# Designing a nanobody against UPF0125 protein CMD39_08855

The target is UPF0125 protein CMD39_08855 from Pseudomonadota, or possibly one domain of it.

Target sequence: MTVEVVCARPDRQDLVTLTLPAGATVADALDQMAGRAPFAALDLAGMPVGVFGDRVARSRPLVHGDRVELYRPLAIDPREARRRRASGRSG

Starting nanobody, numbered sequentially along the chain: QVQLVESGGGVVQAGGSLRLSCAASGSTSNIHRMAWYRQAPGNVRRLVAAITVPLGLTNYEDSVRGRFTISRDNAENTVSLQMNSLKPEDTAIYYCNVELLYPGDEFAEQSWGQGTQVTVSS

Backbone model:
């Protein structure tokens, strides 16, 4: 089966197409992308995921044509906010 | 709680082979992924290889593809990394990692071993 993994950024969308065996889950798709471009810099284990706009469990089975969406939270880390006031560093 | 014990590290000449092993014990029934990571001096910890449960899907870092083989013993919750054609650049601390996934969870839980040193001399 063929599935897509996408992550939107403020300036672009990264999309990868995967071929997975029958019975593969959201977790299996994310494992295939771990440490690989374009998601190499992302902490995939810590990111919320969805399918068709709904948050899903990582154990959710996939079907052909599913799109797994990685969501980036918009909240600023409180420690990063303190650093920005003191040093101006981004987080 | 899952406990991880790595073994098989050591010193080997370039071109040689080592086999790493990691045994998982404790609450192991929800392990969905077993993996090896490595951290060279001055670098971040990076994925080397992973294998999923129960499908056995593998993911390898490009620099080790064709040289390293990850495998899992279903009955014993043991993951192994066969490392062939070793190069000095493979020198690192190698960490066993498991991800646990409970039904309904949106996030995986991770557990890490303490690491085993692999040193490849030229």

Every structure and every effect on binding described here is a computed prediction, not a measurement.

## 1. R33Y, L55V and F107Y

With R33Y, L55V and F107Y together, predicted affinity falls far below that of the parent, the best design so far and here the starting nanobody. In the parent, Arg33 in CDR1 forms a salt bridge with target Asp31, Leu55 in CDR2 rests on target Ala24, and Phe107 in CDR3 lies against target Gly46, Met47 and Pro48.

The mutant cannot be placed reliably on the target, so its contacts are unknown. Losing the charge pair may matter, but the three replacements cannot be judged separately here. The parent stays.

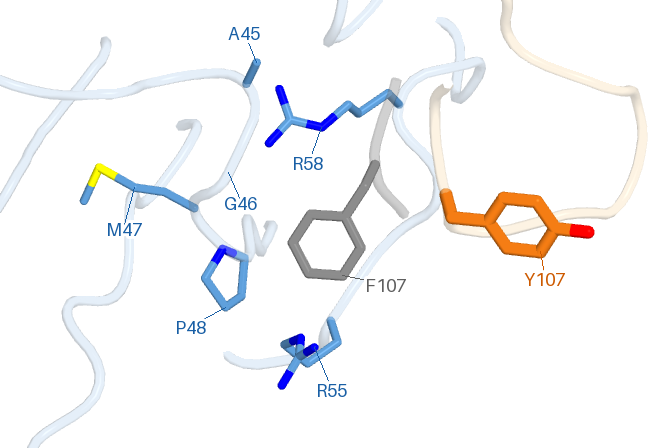
F107Y, with the mutant laid onto the parent's pose near target Gly46, Met47, Pro48 and Arg55, showing the old side chain in gray, the new one in orange and target residues in blue. These views use one predicted model apiece and draw its polar contacts as dashes; some don't hold up in repeat predictions, and the text doesn't count them.

## 2. P54R

P54R raises predicted affinity. Pro54 in CDR2 has no lasting contact with the target, whereas Arg54 forms a salt bridge with target Asp28 and a hydrogen bond to the backbone of target Gly23.

Arginine carries a positive, hydrogen-donating group on a long side chain, which suits a surface with an acid and an accessible backbone close together. These new bonds probably explain the gain, which comes even though binder Glu106 stops packing against target Arg55. This mutant becomes the parent.

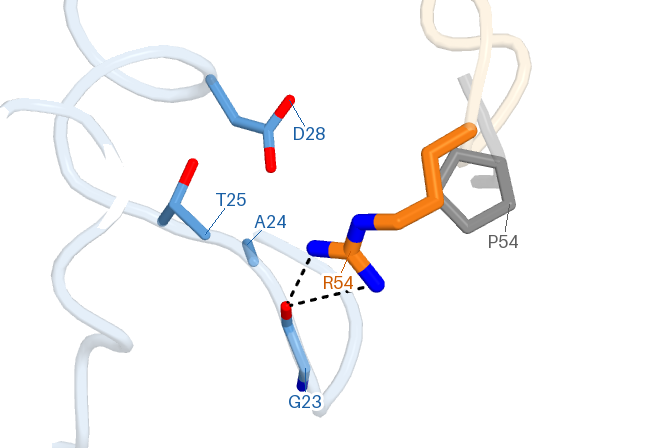
P54R with target Gly23, Ala24, Thr25 and Asp28.

## 3. Y102S

The Y102S mutant scores about level with the parent. Neither tyrosine nor serine at this CDR3 position touches the target consistently, which is presumably why a large aromatic ring can go at no clear cost. Belonging to a binding loop does not make a residue part of the interface. The parent is unchanged.

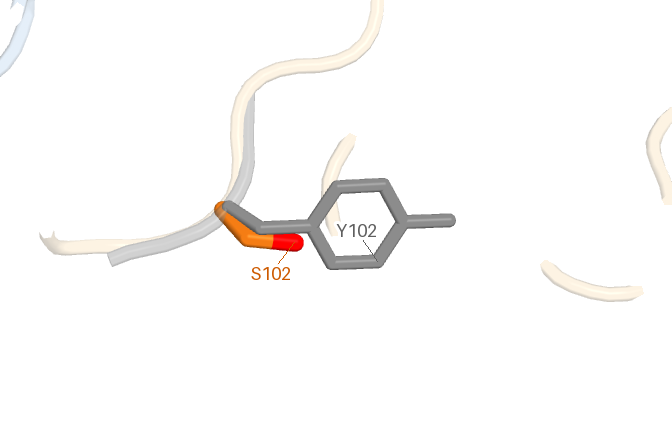
Y102S, with no target residue near enough to be drawn.

## 4. L57I

Predicted affinity falls with L57I. Leu57 in CDR2 sits against target Pro21 and Asp28, and Ile57 keeps both contacts while adding one with target Gln32.

The contacts alone therefore do not explain the loss. The two side chains have the same size, but isoleucine branches nearer the backbone, and that shape may fit this surface less comfortably. Leu57 is retained.

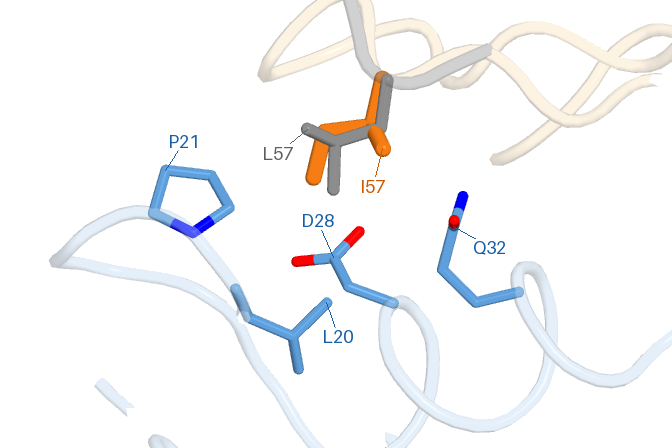
L57I among target Leu20, Pro21, Asp28 and Gln32.

## 5. R54D, L101R and S111W

Combining R54D, L101R and S111W gives a mutant that scores far below the parent. In the parent, Arg54 bonds to target Gly23 and Asp28, Leu101 in CDR3 leans on target Arg58 and Ser59, and Ser111 has no stable partner.

No dependable model of the mutant complex emerges. Repulsion is a reasonable suspect, since the parent's arrangement would put Asp54 near target Asp28 and Arg101 near target Arg58. The bulky tryptophan may also contribute. None of the three is kept.

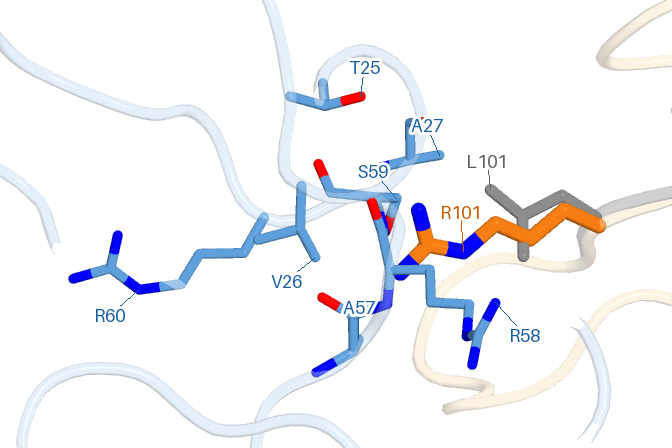
L101R, with the mutant laid onto the parent's pose, near target residues including Ala27, Arg58 and Ser59.

## 6. R54S, Q110R and S111D

R54S, Q110R and S111D together lower predicted affinity. Ser54 gives up the arginine's bonds to target Gly23 and Asp28. In CDR3, Arg110 keeps the glutamine's contact with target Ala45 and adds a salt bridge to target Asp43, while binder position 111 has no regular contact before or after.

One salt bridge is thus traded for another. The new one may be worth less than the bonds lost at position 54, although an effect of Asp111 cannot be excluded. The parent stands.

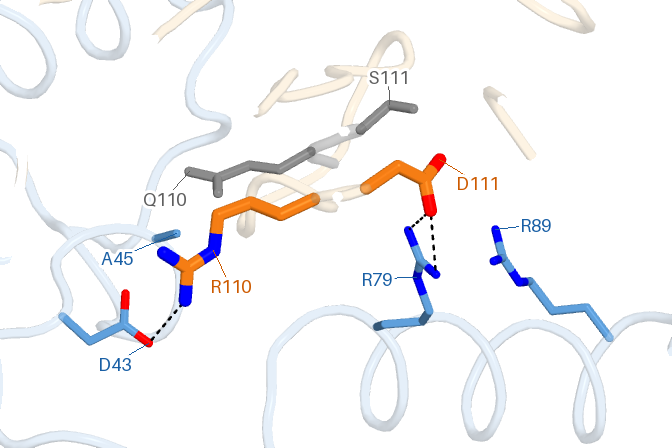
Q110R and S111D with target Asp43, Ala45, Arg79 and Arg89.

## 7. F107Y

On its own, F107Y leaves predicted affinity essentially unchanged. Tyr107 covers target Gly46, Met47 and Pro48 as phenylalanine does, and it adds a hydrogen bond to target Arg55.

A polar group must give up bonds to water to make such a contact, which may be why there is no net gain. The result also suggests that the loss in mutant 1 owes more to R33Y, L55V or both, though that mutant has a different parent. Phe107 stays.

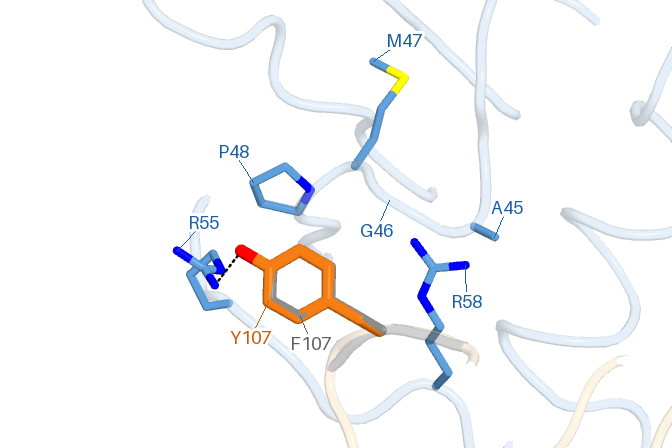
F107Y beside target Gly46, Met47, Pro48 and Arg55.

## 8. E99Y, Y102S and A108P

The mutant carrying E99Y, Y102S and A108P scores above the parent. All three lie in CDR3. Glu99 holds a negative charge close to target Asp31, whereas Tyr99 is neutral and rests against target Ala45. Ala108 touches target Ala45 and shares a backbone hydrogen bond with it. Pro108, which has no amide hydrogen, lacks that bond but packs against both Ala45 and Arg58 of the target. Ser102 only grazes target Ser59.

Elsewhere, binder Gly104 gains a backbone hydrogen bond to target Ser59. Binder Arg33 loses its salt bridge with target Asp31, and binder Gln110 loses its contact with target Ala45.

Relief of repulsion, new packing and a loop stiffened by proline could each help. Y102S is neutral alone, which points toward the other two replacements without separating them. All three pass into the new parent.

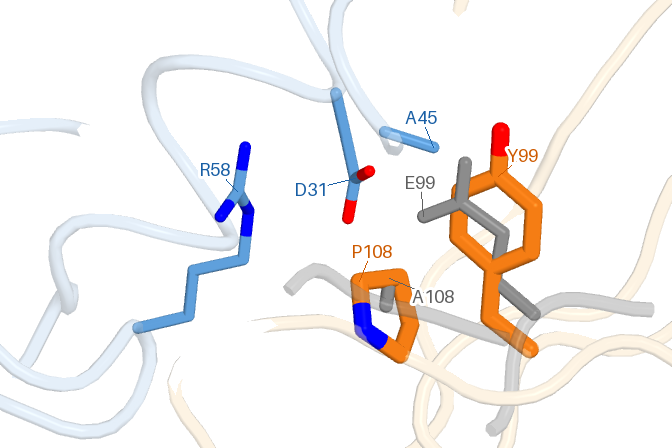
A108P and E99Y with target Asp31, Ala45 and Arg58.

## 9. H32L, L55G and T58I

Predicted affinity falls steeply with H32L, L55G and T58I. In the parent, His32 in CDR1 touches target Ala27 and hydrogen-bonds to target Asp31, Leu55 covers target Ala24, and Thr58 makes a backbone hydrogen bond to target Gln32.

The mutant's position on the target is too uncertain to read contacts from. Leucine cannot reproduce the histidine's side-chain hydrogen bond, and glycine removes packing surface while loosening a loop. Either could hurt, as could the replacement at position 58. The parent is retained.

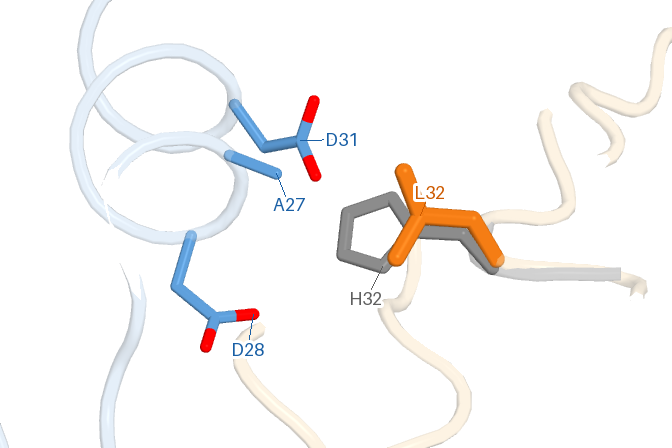
H32L, with the mutant laid onto the parent's pose, beside target Ala27, Asp28 and Asp31.

## 10. R54N, D105T and P108V

R54N, D105T and P108V put the mutant far below the parent in predicted affinity. Asn54 makes neither of the arginine's bonds to target Gly23 and Asp28. Thr105 preserves the aspartate's backbone-to-backbone hydrogen bond with target Arg58. Val108 still touches target Ala45 but loses the proline's contact with target Arg58, while binder Leu101 picks up a contact with target Ser59.

The visible losses are at positions 54 and 108, making them the likelier causes, in unknown proportion. Nothing is carried forward.

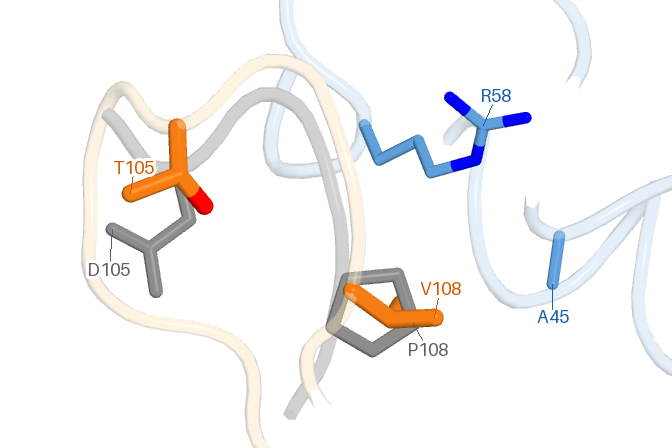
D105T and P108V with target Ala45 and Arg58.

## 11. L57Y

The single replacement L57Y brings a large fall in predicted affinity. Leu57 fits against target Pro21 and Asp28, but with tyrosine there is no trustworthy bound arrangement. A long, rigid aromatic side chain may not fit the space that leucine occupies. This agrees with the sensitivity to shape suggested by L57I, and leucine stays.

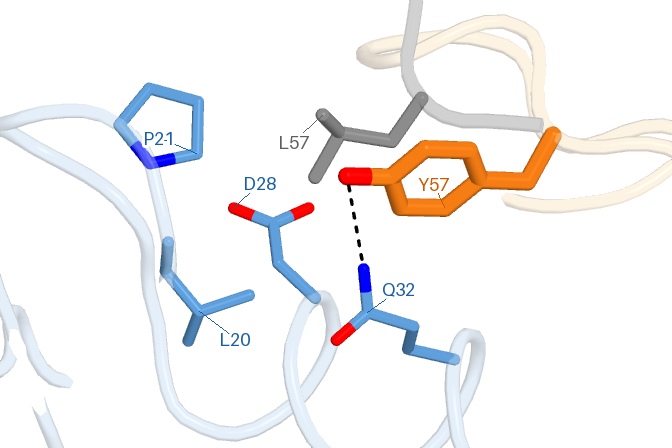
L57Y near target Leu20, Pro21, Asp28 and Gln32.

## 12. L57H

L57H scores far below the parent. The mutant has no convincing placement, so it is unknown whether His57 keeps any of leucine's contact with target Pro21 and Asp28.

Histidine is smaller than tyrosine, so bulk alone is an unlikely explanation. Both flat rings with polar groups cost much more than isoleucine does, suggesting that the site prefers an aliphatic side chain, particularly one of leucine's shape. The parent is unchanged.

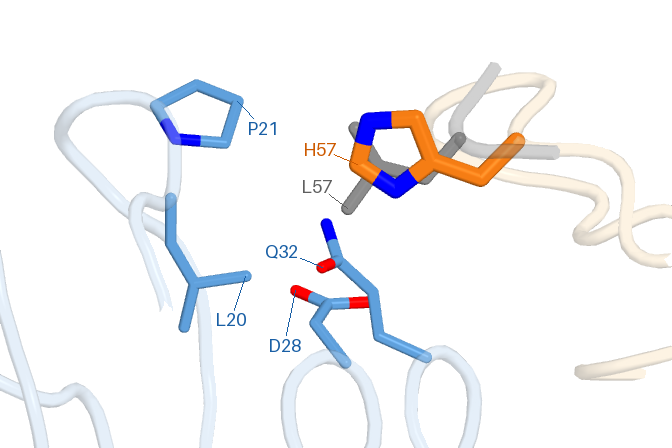
L57H near target Leu20, Pro21, Asp28 and Gln32.

## 13. F107N

With F107N, predicted affinity falls sharply. Phe107 spans target Gly46, Met47 and Pro48, whereas Asn107 holds no persistent contact. The backbone hydrogen bond between binder Asp105 and target Arg58 also disappears, and the return of the salt bridge between binder Arg33 and target Asp31 does not compensate.

A small polar amide is a poor substitute for a ring on this largely nonpolar patch. The neighboring loss suggests that the ring also helps hold CDR3 in place. Phe107 is kept.

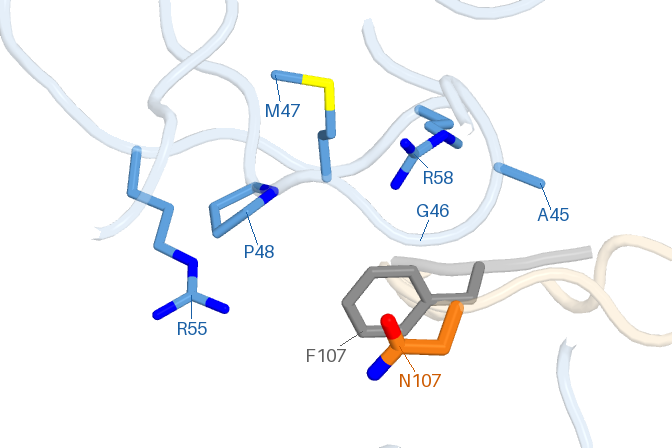
F107N with target Gly46, Met47, Pro48 and Arg58.

## 14. Y99F

Y99F makes no appreciable difference to predicted affinity. Phe99 rests on target Ala45 just as Tyr99 does, so the hydroxyl appears dispensable. Whatever this position contributes probably comes from the ring, or from having no negative charge near target Asp31. The parent keeps Tyr99.

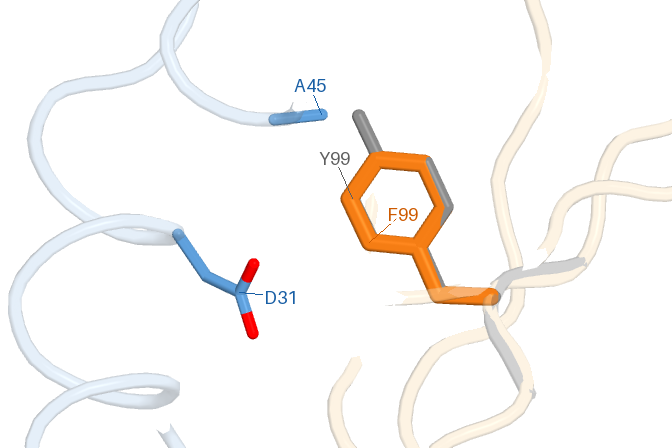
Y99F with target Asp31 and Ala45.

## 15. L57I, Y99K and F107A

A mutant with L57I, Y99K and F107A scores far below the parent. Its complex cannot be modelled with confidence. In the parent, all three positions supply packing: Leu57 on target Pro21 and Asp28, Tyr99 on target Ala45, and Phe107 on target Gly46, Met47 and Pro48.

L57I is unfavorable alone, and alanine removes the ring that mutant 13 suggests is important. These two could account for the fall, so little can be concluded about Lys99. The mutant is set aside.

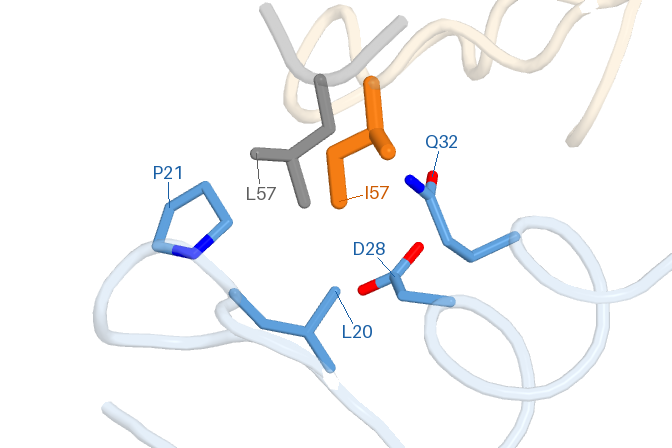
L57I with target Leu20, Pro21, Asp28 and Gln32.

## 16. N59S

N59S lowers predicted affinity by a wide margin. Asn59 in CDR2 hydrogen-bonds to the backbone of target Asp31 and Ala34, while Ser59 merely brushes target Asp31.

Serine is also polar, but it is probably too short to reach both sites. Backbone groups have little freedom to move toward a new partner, so the length and geometry of a side chain matter greatly when it bonds to them. Asn59 remains.

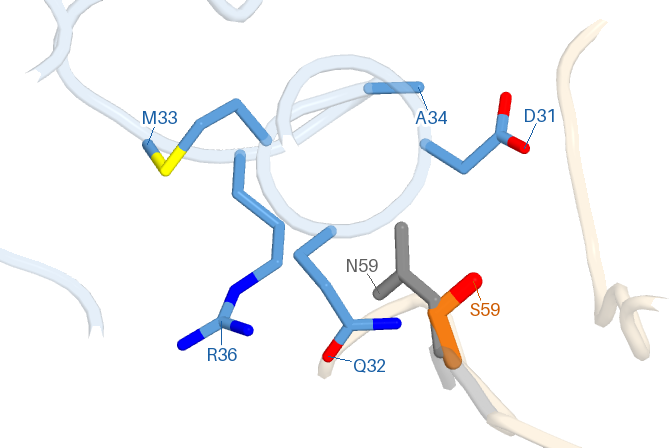
N59S beside target Asp31, Gln32, Met33, Ala34 and Arg36.

## 17. R33L, N59H and P108L

Together, R33L, N59H and P108L cause a large drop in predicted affinity. The parent's Arg33 lies against target Asp31, its Asn59 bonds to the target backbone at Asp31 and Ala34, and its Pro108 contacts target Ala45 and Arg58.

No reliable structure of the mutant complex is available for comparison. Given mutant 16, disturbing Asn59 is a plausible cause, but losing the arginine or the proline may matter too. The parent stays.

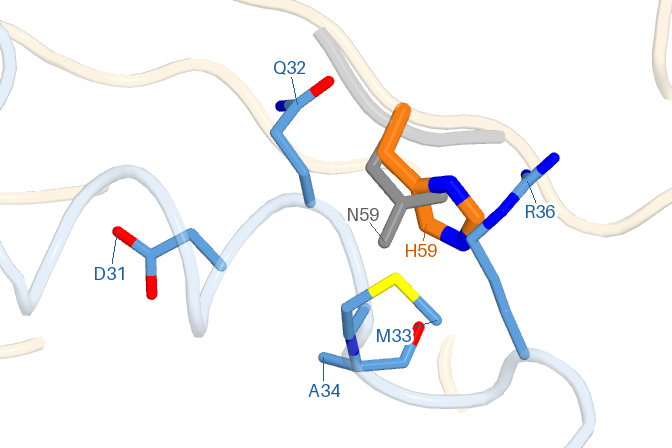
N59H, with the mutant laid onto the parent's pose, near target Asp31, Gln32, Ala34 and Arg36.

## The resulting design

The best design overall is mutant 8, which carries P54R, E99Y, Y102S and A108P. It scores far above the starting nanobody, and its interface is predicted with moderate confidence.

Final sequence: QVQLVESGGGVVQAGGSLRLSCAASGSTSNIHRMAWYRQAPGNVRRLVAAITVRLGLTNYEDSVRGRFTISRDNAENTVSLQMNSLKPEDTAIYYCNVYLLSPGDEFPEQSWGQGTQVTVSS

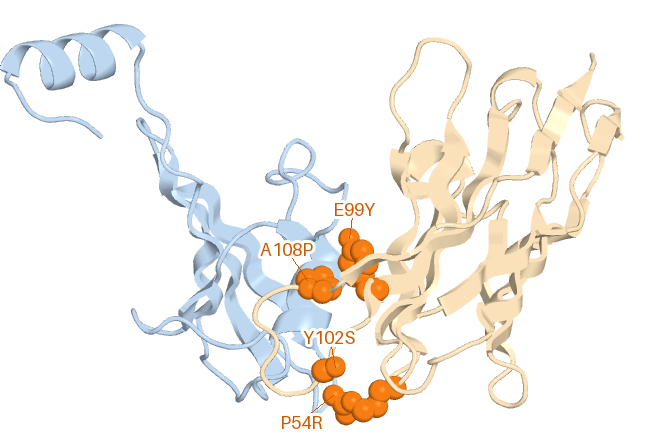
The whole final complex, with the target in pale blue, the binder in pale orange and the side chains that differ from the start as orange spheres.

## What this target wants from a binder

In CDR2, the predictions favor arginine at position 54 to reach target Asp28 and Gly23, leucine at 57 to fit against target Pro21 and Asp28, and asparagine at 59 to bond to the target backbone at Asp31 and Ala34. Each preference is supported by a replacement made alone. Binder His32, Arg33, Leu55 and Thr58 contact the same region, but their importance is inferred only from combined replacements.

In CDR3, the predictions favor an aromatic ring at position 107, either phenylalanine or tyrosine, over target Gly46, Met47 and Pro48. They also favor a neutral ring at 99 together with proline at 108, both against target Ala45, although their separate contributions are unresolved. Position 102 accepts either tyrosine or serine.

The predictions argue against isoleucine or polar rings at binder position 57, a shorter side chain at 59 and loss of the ring at 107. More tentatively, they disfavor giving up Arg54 or placing like charges beside target Asp28, Asp31 or Arg58. An extra hydrogen bond or salt bridge does not by itself ensure higher predicted affinity, and the favored designs keep Leu57, Asn59 and the ring at 107 in place while adding contacts around them.